# Nanobody mutations against a Bacillus benzoate catabolism regulator

A tyrosine sat at the heart of this site, on a helical surface where leucine, isoleucine and phenylalanine side chains were bordered by glutamates and lysines. The target was the anaerobic benzoate catabolism transcriptional regulator from Bacillus, and the binder was a nanobody. All structures and binding effects here came from computed models of the complex, not from measurements.

Target sequence: MASKEFGLYIKILREEKGFHSQRALSSKIGVSNATIARIERGETSASYETLCKMADVFSIDYRDLVDKQDSFEEPKEMTLHEKLKMLNEGQLRKINQLLDELLKGK

Starting nanobody: QLQLVESGGGLVQAGGSMRLSCAASRNIRRKLMGWHRQAPGKQRELVAKILGDVTQYADSVKGRFTISRDNTKNTVYLQMNSLKVEDTAVYYCAATRPSDDETYWGQGTQVTVSS

A model of the two together, with the target as the first chain:
Amino acid sequence: MASKEFGLYIKILREEKGFHSQRALSSKIGVSNATIARIERGETSASYETLCKMADVFSIDYRDLVDKQDSFEEPKEMTLHEKLKMLNEGQLRKINQLLDELLKGK
Amino acid sequence: QLQLVESGGGLVQAGGSMRLSCAASRNIRRKLMGWHRQAPGKQRELVAKILGDVTQYADSVKGRFTISRDNTKNTVYLQMNSLKVEDTAVYYCAATRPSDDETYWGQGTQVTVSS
């Protein structure tokens, strides 16, 4: 899952490593400028291949970038609806009972 | 919600060193953390920022100041060396979660550098 946190991390790292524009980085690693832009805006995750290319030109271990992307991309939170779909009938009954009790307190 | 408490400020002679701390009430792992300062009559300016293990500094403090963090303590530090009178300001800790676009500020701690 893409994240704005990882996108900002990449932007700061790119600037720290002397690539003062997205185009400077994209040209060096052979990807489109749009690819770098989307990653930095958090619109898409970087592919494994792109992370390896970035790590190479940044002179860092690609596993550090993979770990950073994973750590900033939290698992999608399940909606209440999605959670309820996973429950069996007995579990749903217990949840409904809890809701009834909470609503009485209003 | 997120509370930031700065500490470590005070009076120091020019050429001296000082370390500021910013304790956060919640996890800072995914937050852009930073130090800003405001001298009398001036606008608040960024001093340093950190996200994960990447950092950036204002030109005026490069080589003299170091930002760091300890995620297990939810604390960000600013080590200030070779202090100058021009570094006199109220220093504020800031936290931003990029996905939320909100910035939370601490109360500030005064740093005064005497000649």

Numbering is sequential along each chain. Each round mutated the parent, meaning the best design up to that point.

## Round 1: T55N

Thr55, in the binder's CDR2, only grazed target Ile12 and Glu16. With T55N, the predicted hold on the target was looser than the parent's. No reliable pose emerged, and such faint original contacts did little to explain the loss.

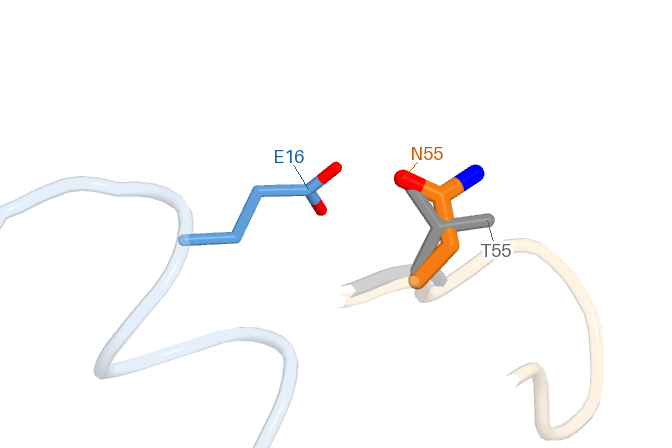
T55N beside target Glu16, with the old side chain gray, the new one orange and the target blue. Dashes in these pictures mark polar contacts in a single prediction; the text follows the consensus of the predictions, so the two can differ.

## Round 2: L51I

Binder Leu51, also in CDR2, rested against target Leu8, Tyr9 and Phe72. L51I was predicted to be affinity-neutral, so the parent stayed. Isoleucine kept those contacts and added target Glu5, suggesting that either isomer could cover the hydrophobic patch in this background.

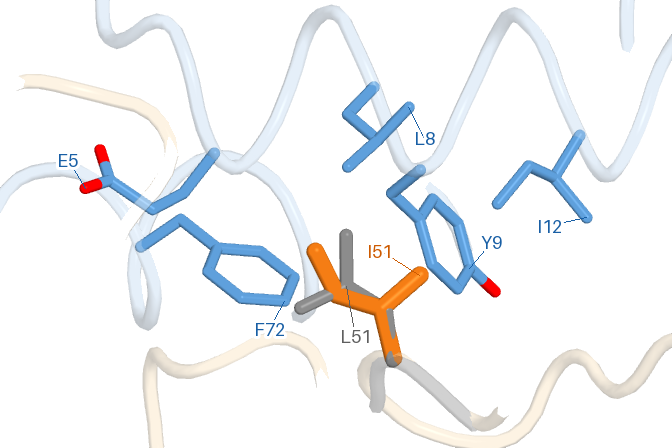
L51I among target Glu5, Leu8, Tyr9, Ile12 and Phe72.

## Round 3: Q56Y

CDR2 residue Gln56 lay against target Ile12 and hydrogen-bonded to target Glu15. The modelled Q56Y interface was likely worse than the parent's. Its pose was uncertain, but a bulky ring may have been unable to reproduce the amide's hydrogen bond.

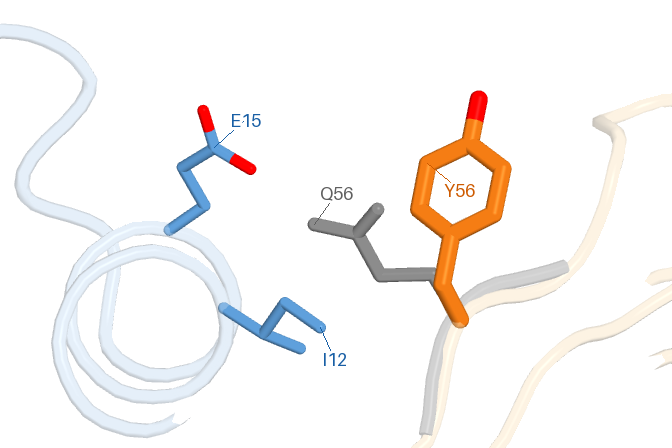
Q56Y near target Ile12 and Glu15.

## Round 4: D100G

Asp100, in the binder's CDR3, had no consistent contact with the target. D100G loosened the predicted hold and left no dependable pose. Contacts did not explain this, though glycine may have made the loop too flexible.

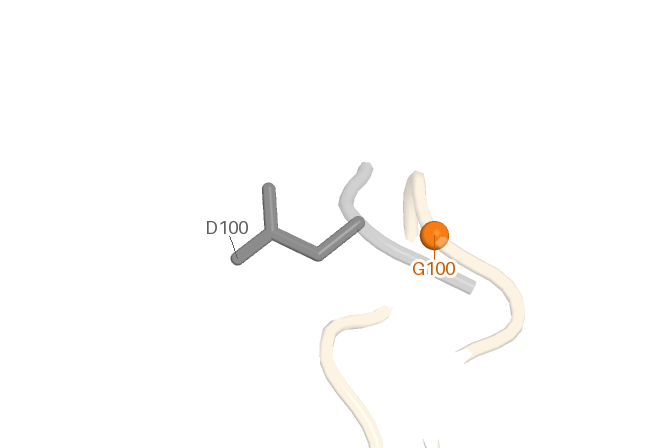
D100G, with no target residue close enough to be drawn.

## Round 5: L51V

This mutation shortened binder Leu51, which touched target Leu8, Tyr9 and Phe72. It was computed to reduce affinity. The variant could not be placed confidently. Since isoleucine had been tolerated, the likelier problem was valine's smaller volume rather than its branching.

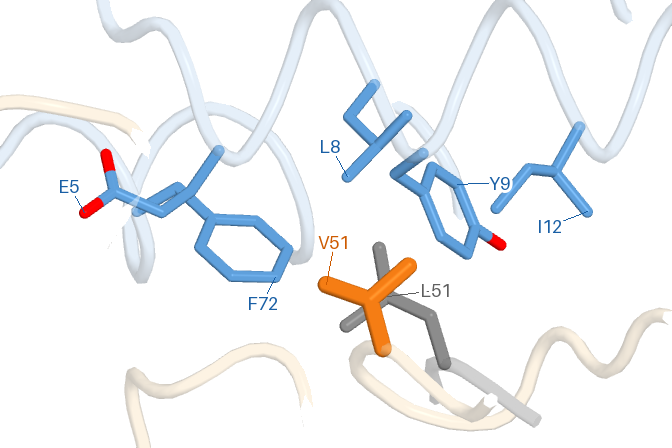
L51V with target Glu5, Leu8, Tyr9, Ile12 and Phe72.

## Round 6: R30F

Arg30, in CDR1, leaned on target Glu5 and Phe72, forming a salt bridge with the former and a hydrogen bond to the latter's backbone. The predicted R30F interface was about equal to the parent's, and arginine stayed. Phenylalanine kept only the packing against target Phe72, where aromatic contact perhaps offset the lost polar bonds.

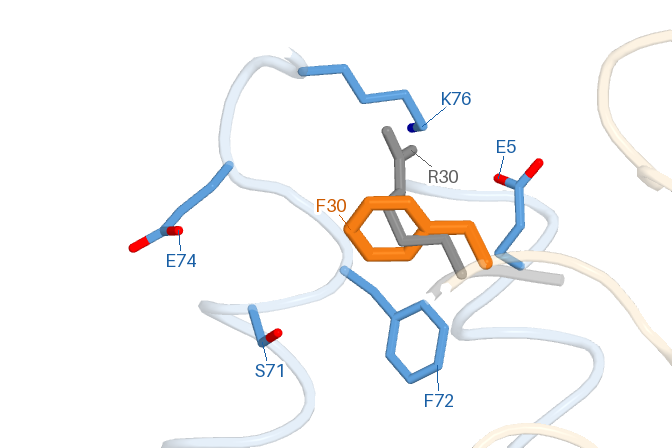
R30F near target Glu5, Ser71 and Phe72.

## Round 7: K49M

Binder Lys49, in CDR2, brushed target Ile12. Judged against the parent, K49M had a looser modelled grip. There was no trustworthy pose, and that light contact did not explain why an uncharged side chain fared worse.

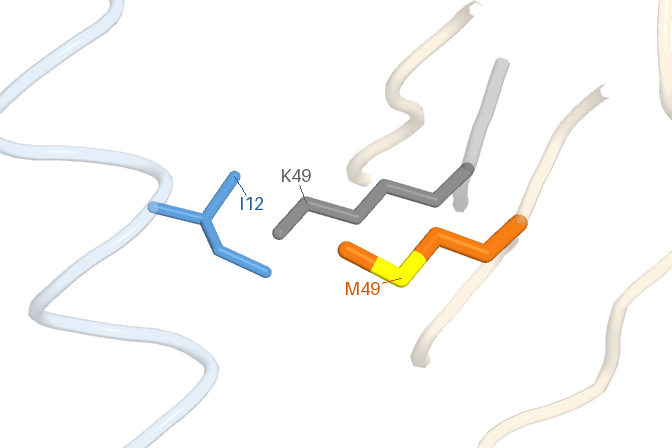
K49M beside target Ile12.

## Round 8: Q56V

Valine replaced binder Gln56, the partner of target Ile12 and Glu15. The prediction classed Q56V as affinity-reducing. Its pose was unresolved, but with both a larger and a smaller residue losing ground, glutamine's hydrogen bond to target Glu15 plausibly mattered.

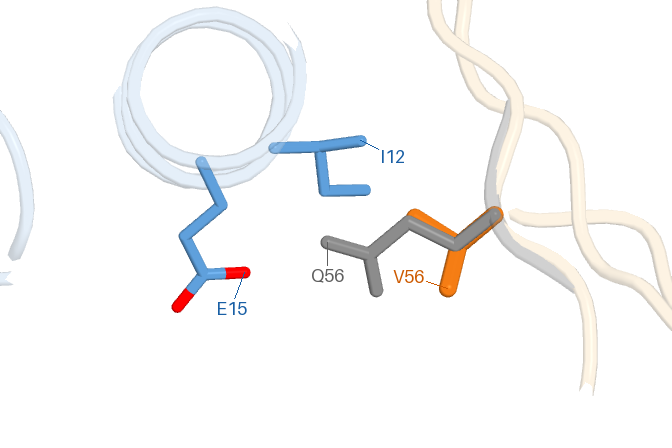
Q56V near target Ile12 and Glu15.

## Round 9: V54A

Val54, in CDR2, sat against target Tyr9, Ile12 and Leu13. The computed V54A interface was far better, and this variant became the parent.

Alanine kept the same partners, while neighboring binder Thr55 gained backbone and side-chain hydrogen bonds to target Glu16. Valine had probably been too bulky, whereas a lone methyl group let this stretch of CDR2 settle against the helix.

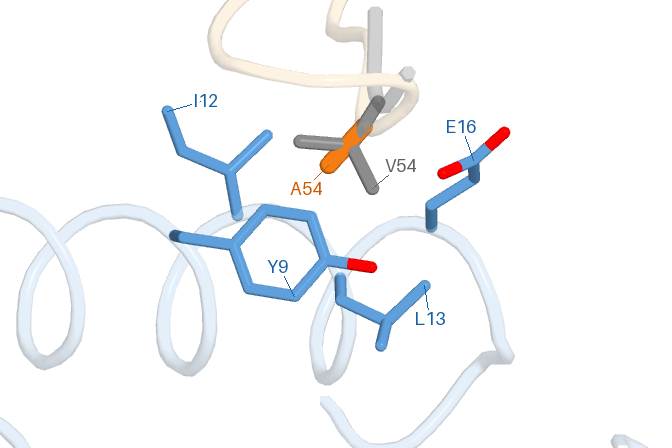
V54A with target Tyr9, Ile12, Leu13 and Glu16.

## Round 10: L51I

Binder Leu51 still touched target Leu8, Tyr9 and Phe72 in the Ala54 parent. Here L51I made the predicted hold firmer, and it was carried forward.

Isoleucine added contacts with target Glu5 and Ile12, although binder Arg30 lost its packing and salt bridge with that glutamate. The Ile12 contact had been absent in round 2, so the smaller residue at binder position 54 may have let isoleucine seat more fully.

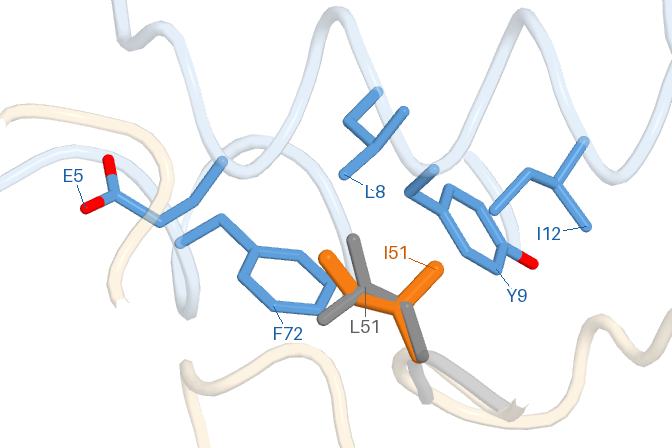
L51I among target Glu5, Leu8, Tyr9, Ile12 and Phe72.

## Round 11: P98Y

Pro98, in CDR3, nestled against target Lys4, Glu5 and Leu8. P98Y was predicted to lower affinity. Tyrosine retained target Lys4 and Leu8 but lost Glu5, while binder Arg29 gained a hydrogen bond to target Ser71. Proline's compact ring probably fitted the helix better.

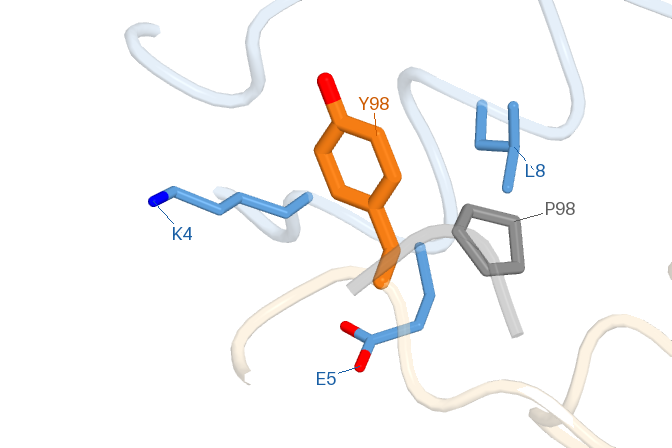
P98Y beside target Lys4, Glu5 and Leu8.

## Round 12: P98G

This mutation removed the binder proline's ring from its place against target Lys4, Glu5 and Leu8. The modelled interface was likely worse than the parent's. Glycine merely skimmed target Glu5, and binder Ser99 lost its hydrogen bond to that residue, though binder Arg29 again reached target Ser71. Both replacements suggested that proline supplied shape and stiffness together.

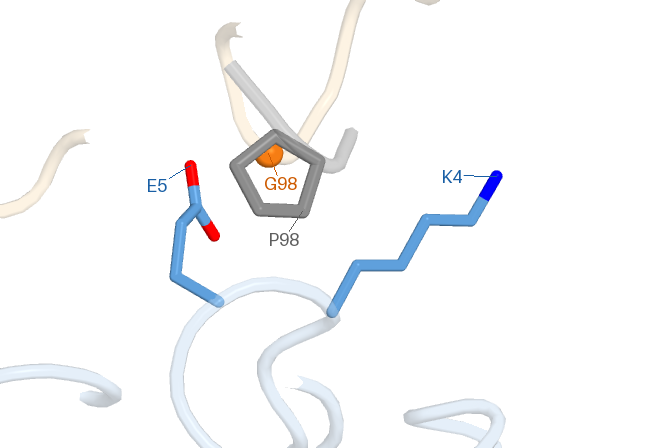
P98G beside target Lys4 and Glu5.

## Round 13: D53N

In this parent, CDR2 residue Asp53 hydrogen-bonded to target Tyr9 and formed a salt bridge with target Lys68. D53N made the predicted hold far looser. No convincing pose remained. Because asparagine is nearly the same size, the missing negative charge was the likeliest cause.

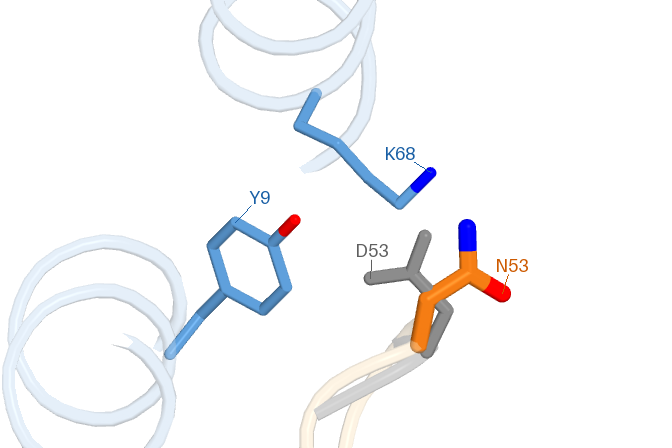
D53N near target Tyr9 and Lys68.

## Round 14: S99R

Ser99, in CDR3, hydrogen-bonded to target Glu5. S99R was computed to enhance affinity and joined the parent.

The arginine itself made only glancing contact with target Lys4 and Glu5. However, binder Arg30 regained its packing and salt bridge with target Glu5, so the benefit may have been indirect. Binder Arg29 also bonded to target Ser71, but that bond had appeared in both losing Pro98 variants and could not guarantee a gain.

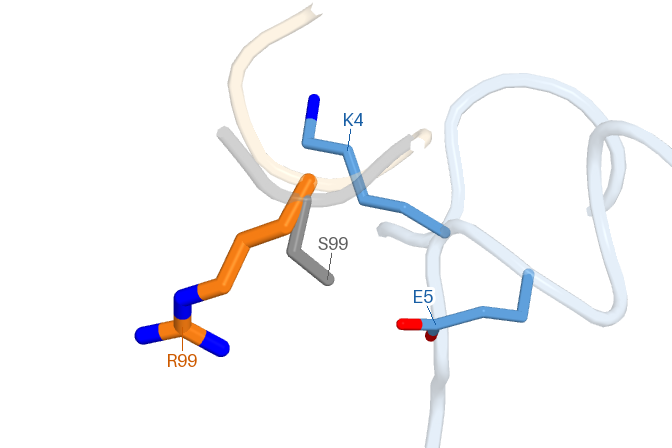
S99R beside target Lys4 and Glu5.

## Round 15: G52D

Gly52, in CDR2, lay just within reach of target Tyr9, Lys68 and Phe72. The predicted G52D interface was far worse than the parent's.

Aspartate pressed against those residues and formed a salt bridge with the lysine. Meanwhile, binder Ile51 lost target Phe72, and binder Arg30 lost its packing and salt bridge with target Glu5. The added side chain probably acted as a wedge, displacing more useful contacts than it made.

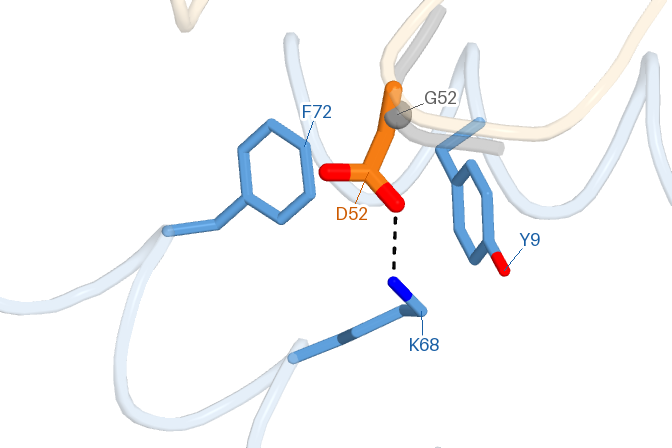
G52D among target Tyr9, Lys68 and Phe72.

## Round 16: A54N

Binder Ala54 was tucked against target Tyr9, Ile12 and Leu13. A54N left the expected hold much looser, so alanine stayed. The pose was unreliable, but a larger, polar side chain probably suited this hydrophobic spot poorly, given that even valine had seemed crowded.

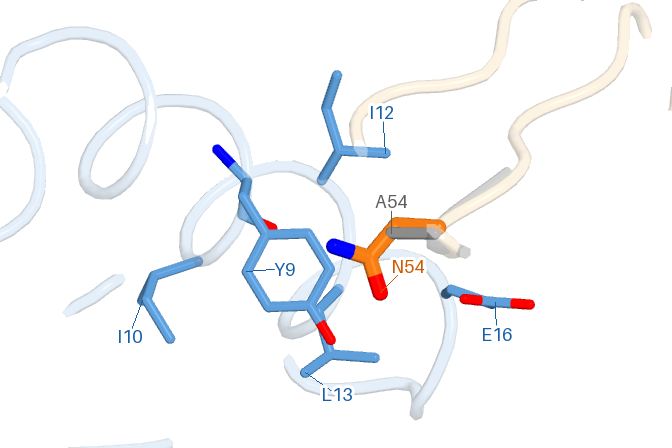
A54N with target Tyr9, Ile12, Leu13 and Glu16.

## The resulting design

The best design carried L51I+V54A+S99R and ranked far above the start in predicted binding. Confidence in its modelled interface was moderate.

Final sequence: QLQLVESGGGLVQAGGSMRLSCAASRNIRRKLMGWHRQAPGKQRELVAKIIGDATQYADSVKGRFTISRDNTKNTVYLQMNSLKVEDTAVYYCAATRPRDDETYWGQGTQVTVSS

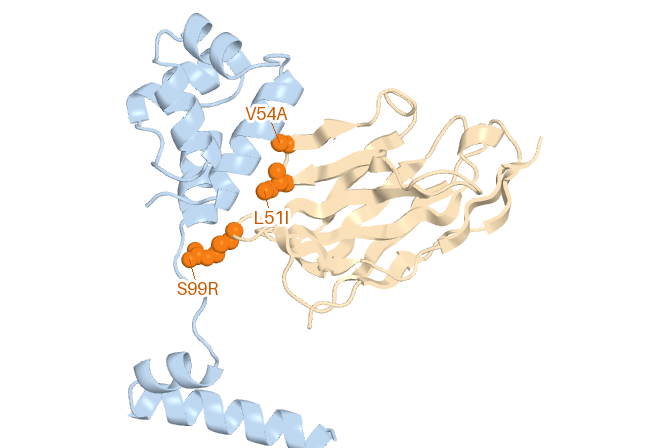
The whole final complex, with the target pale blue, the binder pale orange and the L51I+V54A+S99R side chains as orange spheres.

## What this target wants from a binder

The predictions favored a closely fitted CDR2 around target Tyr9. At binder position 54, that meant a small nonpolar alanine against target Tyr9, Ile12 and Leu13. With it in place, isoleucine at 51 was preferred over leucine for covering target Leu8, Tyr9, Ile12 and Phe72. Around this core, the models favored matched polar groups: binder Asp53 for target Tyr9 and Lys68, binder Thr55 for target Glu16, and binder Gln56 for target Glu15.

In CDR3, they favored a compact, rigid Pro98 against target Lys4, Glu5 and Leu8, followed by arginine at 99. CDR1 position 30 was more forgiving, accepting arginine or phenylalanine against target Phe72 in the starting background.

The changes predicted to cost most were crowding binder Gly52 with aspartate, neutralizing Asp53 and putting a larger polar residue at 54. Shortening position 51 was also disfavored, as were the replacements tried at binder Lys49 and Asp100, even though those residues had made little or no contact with the target.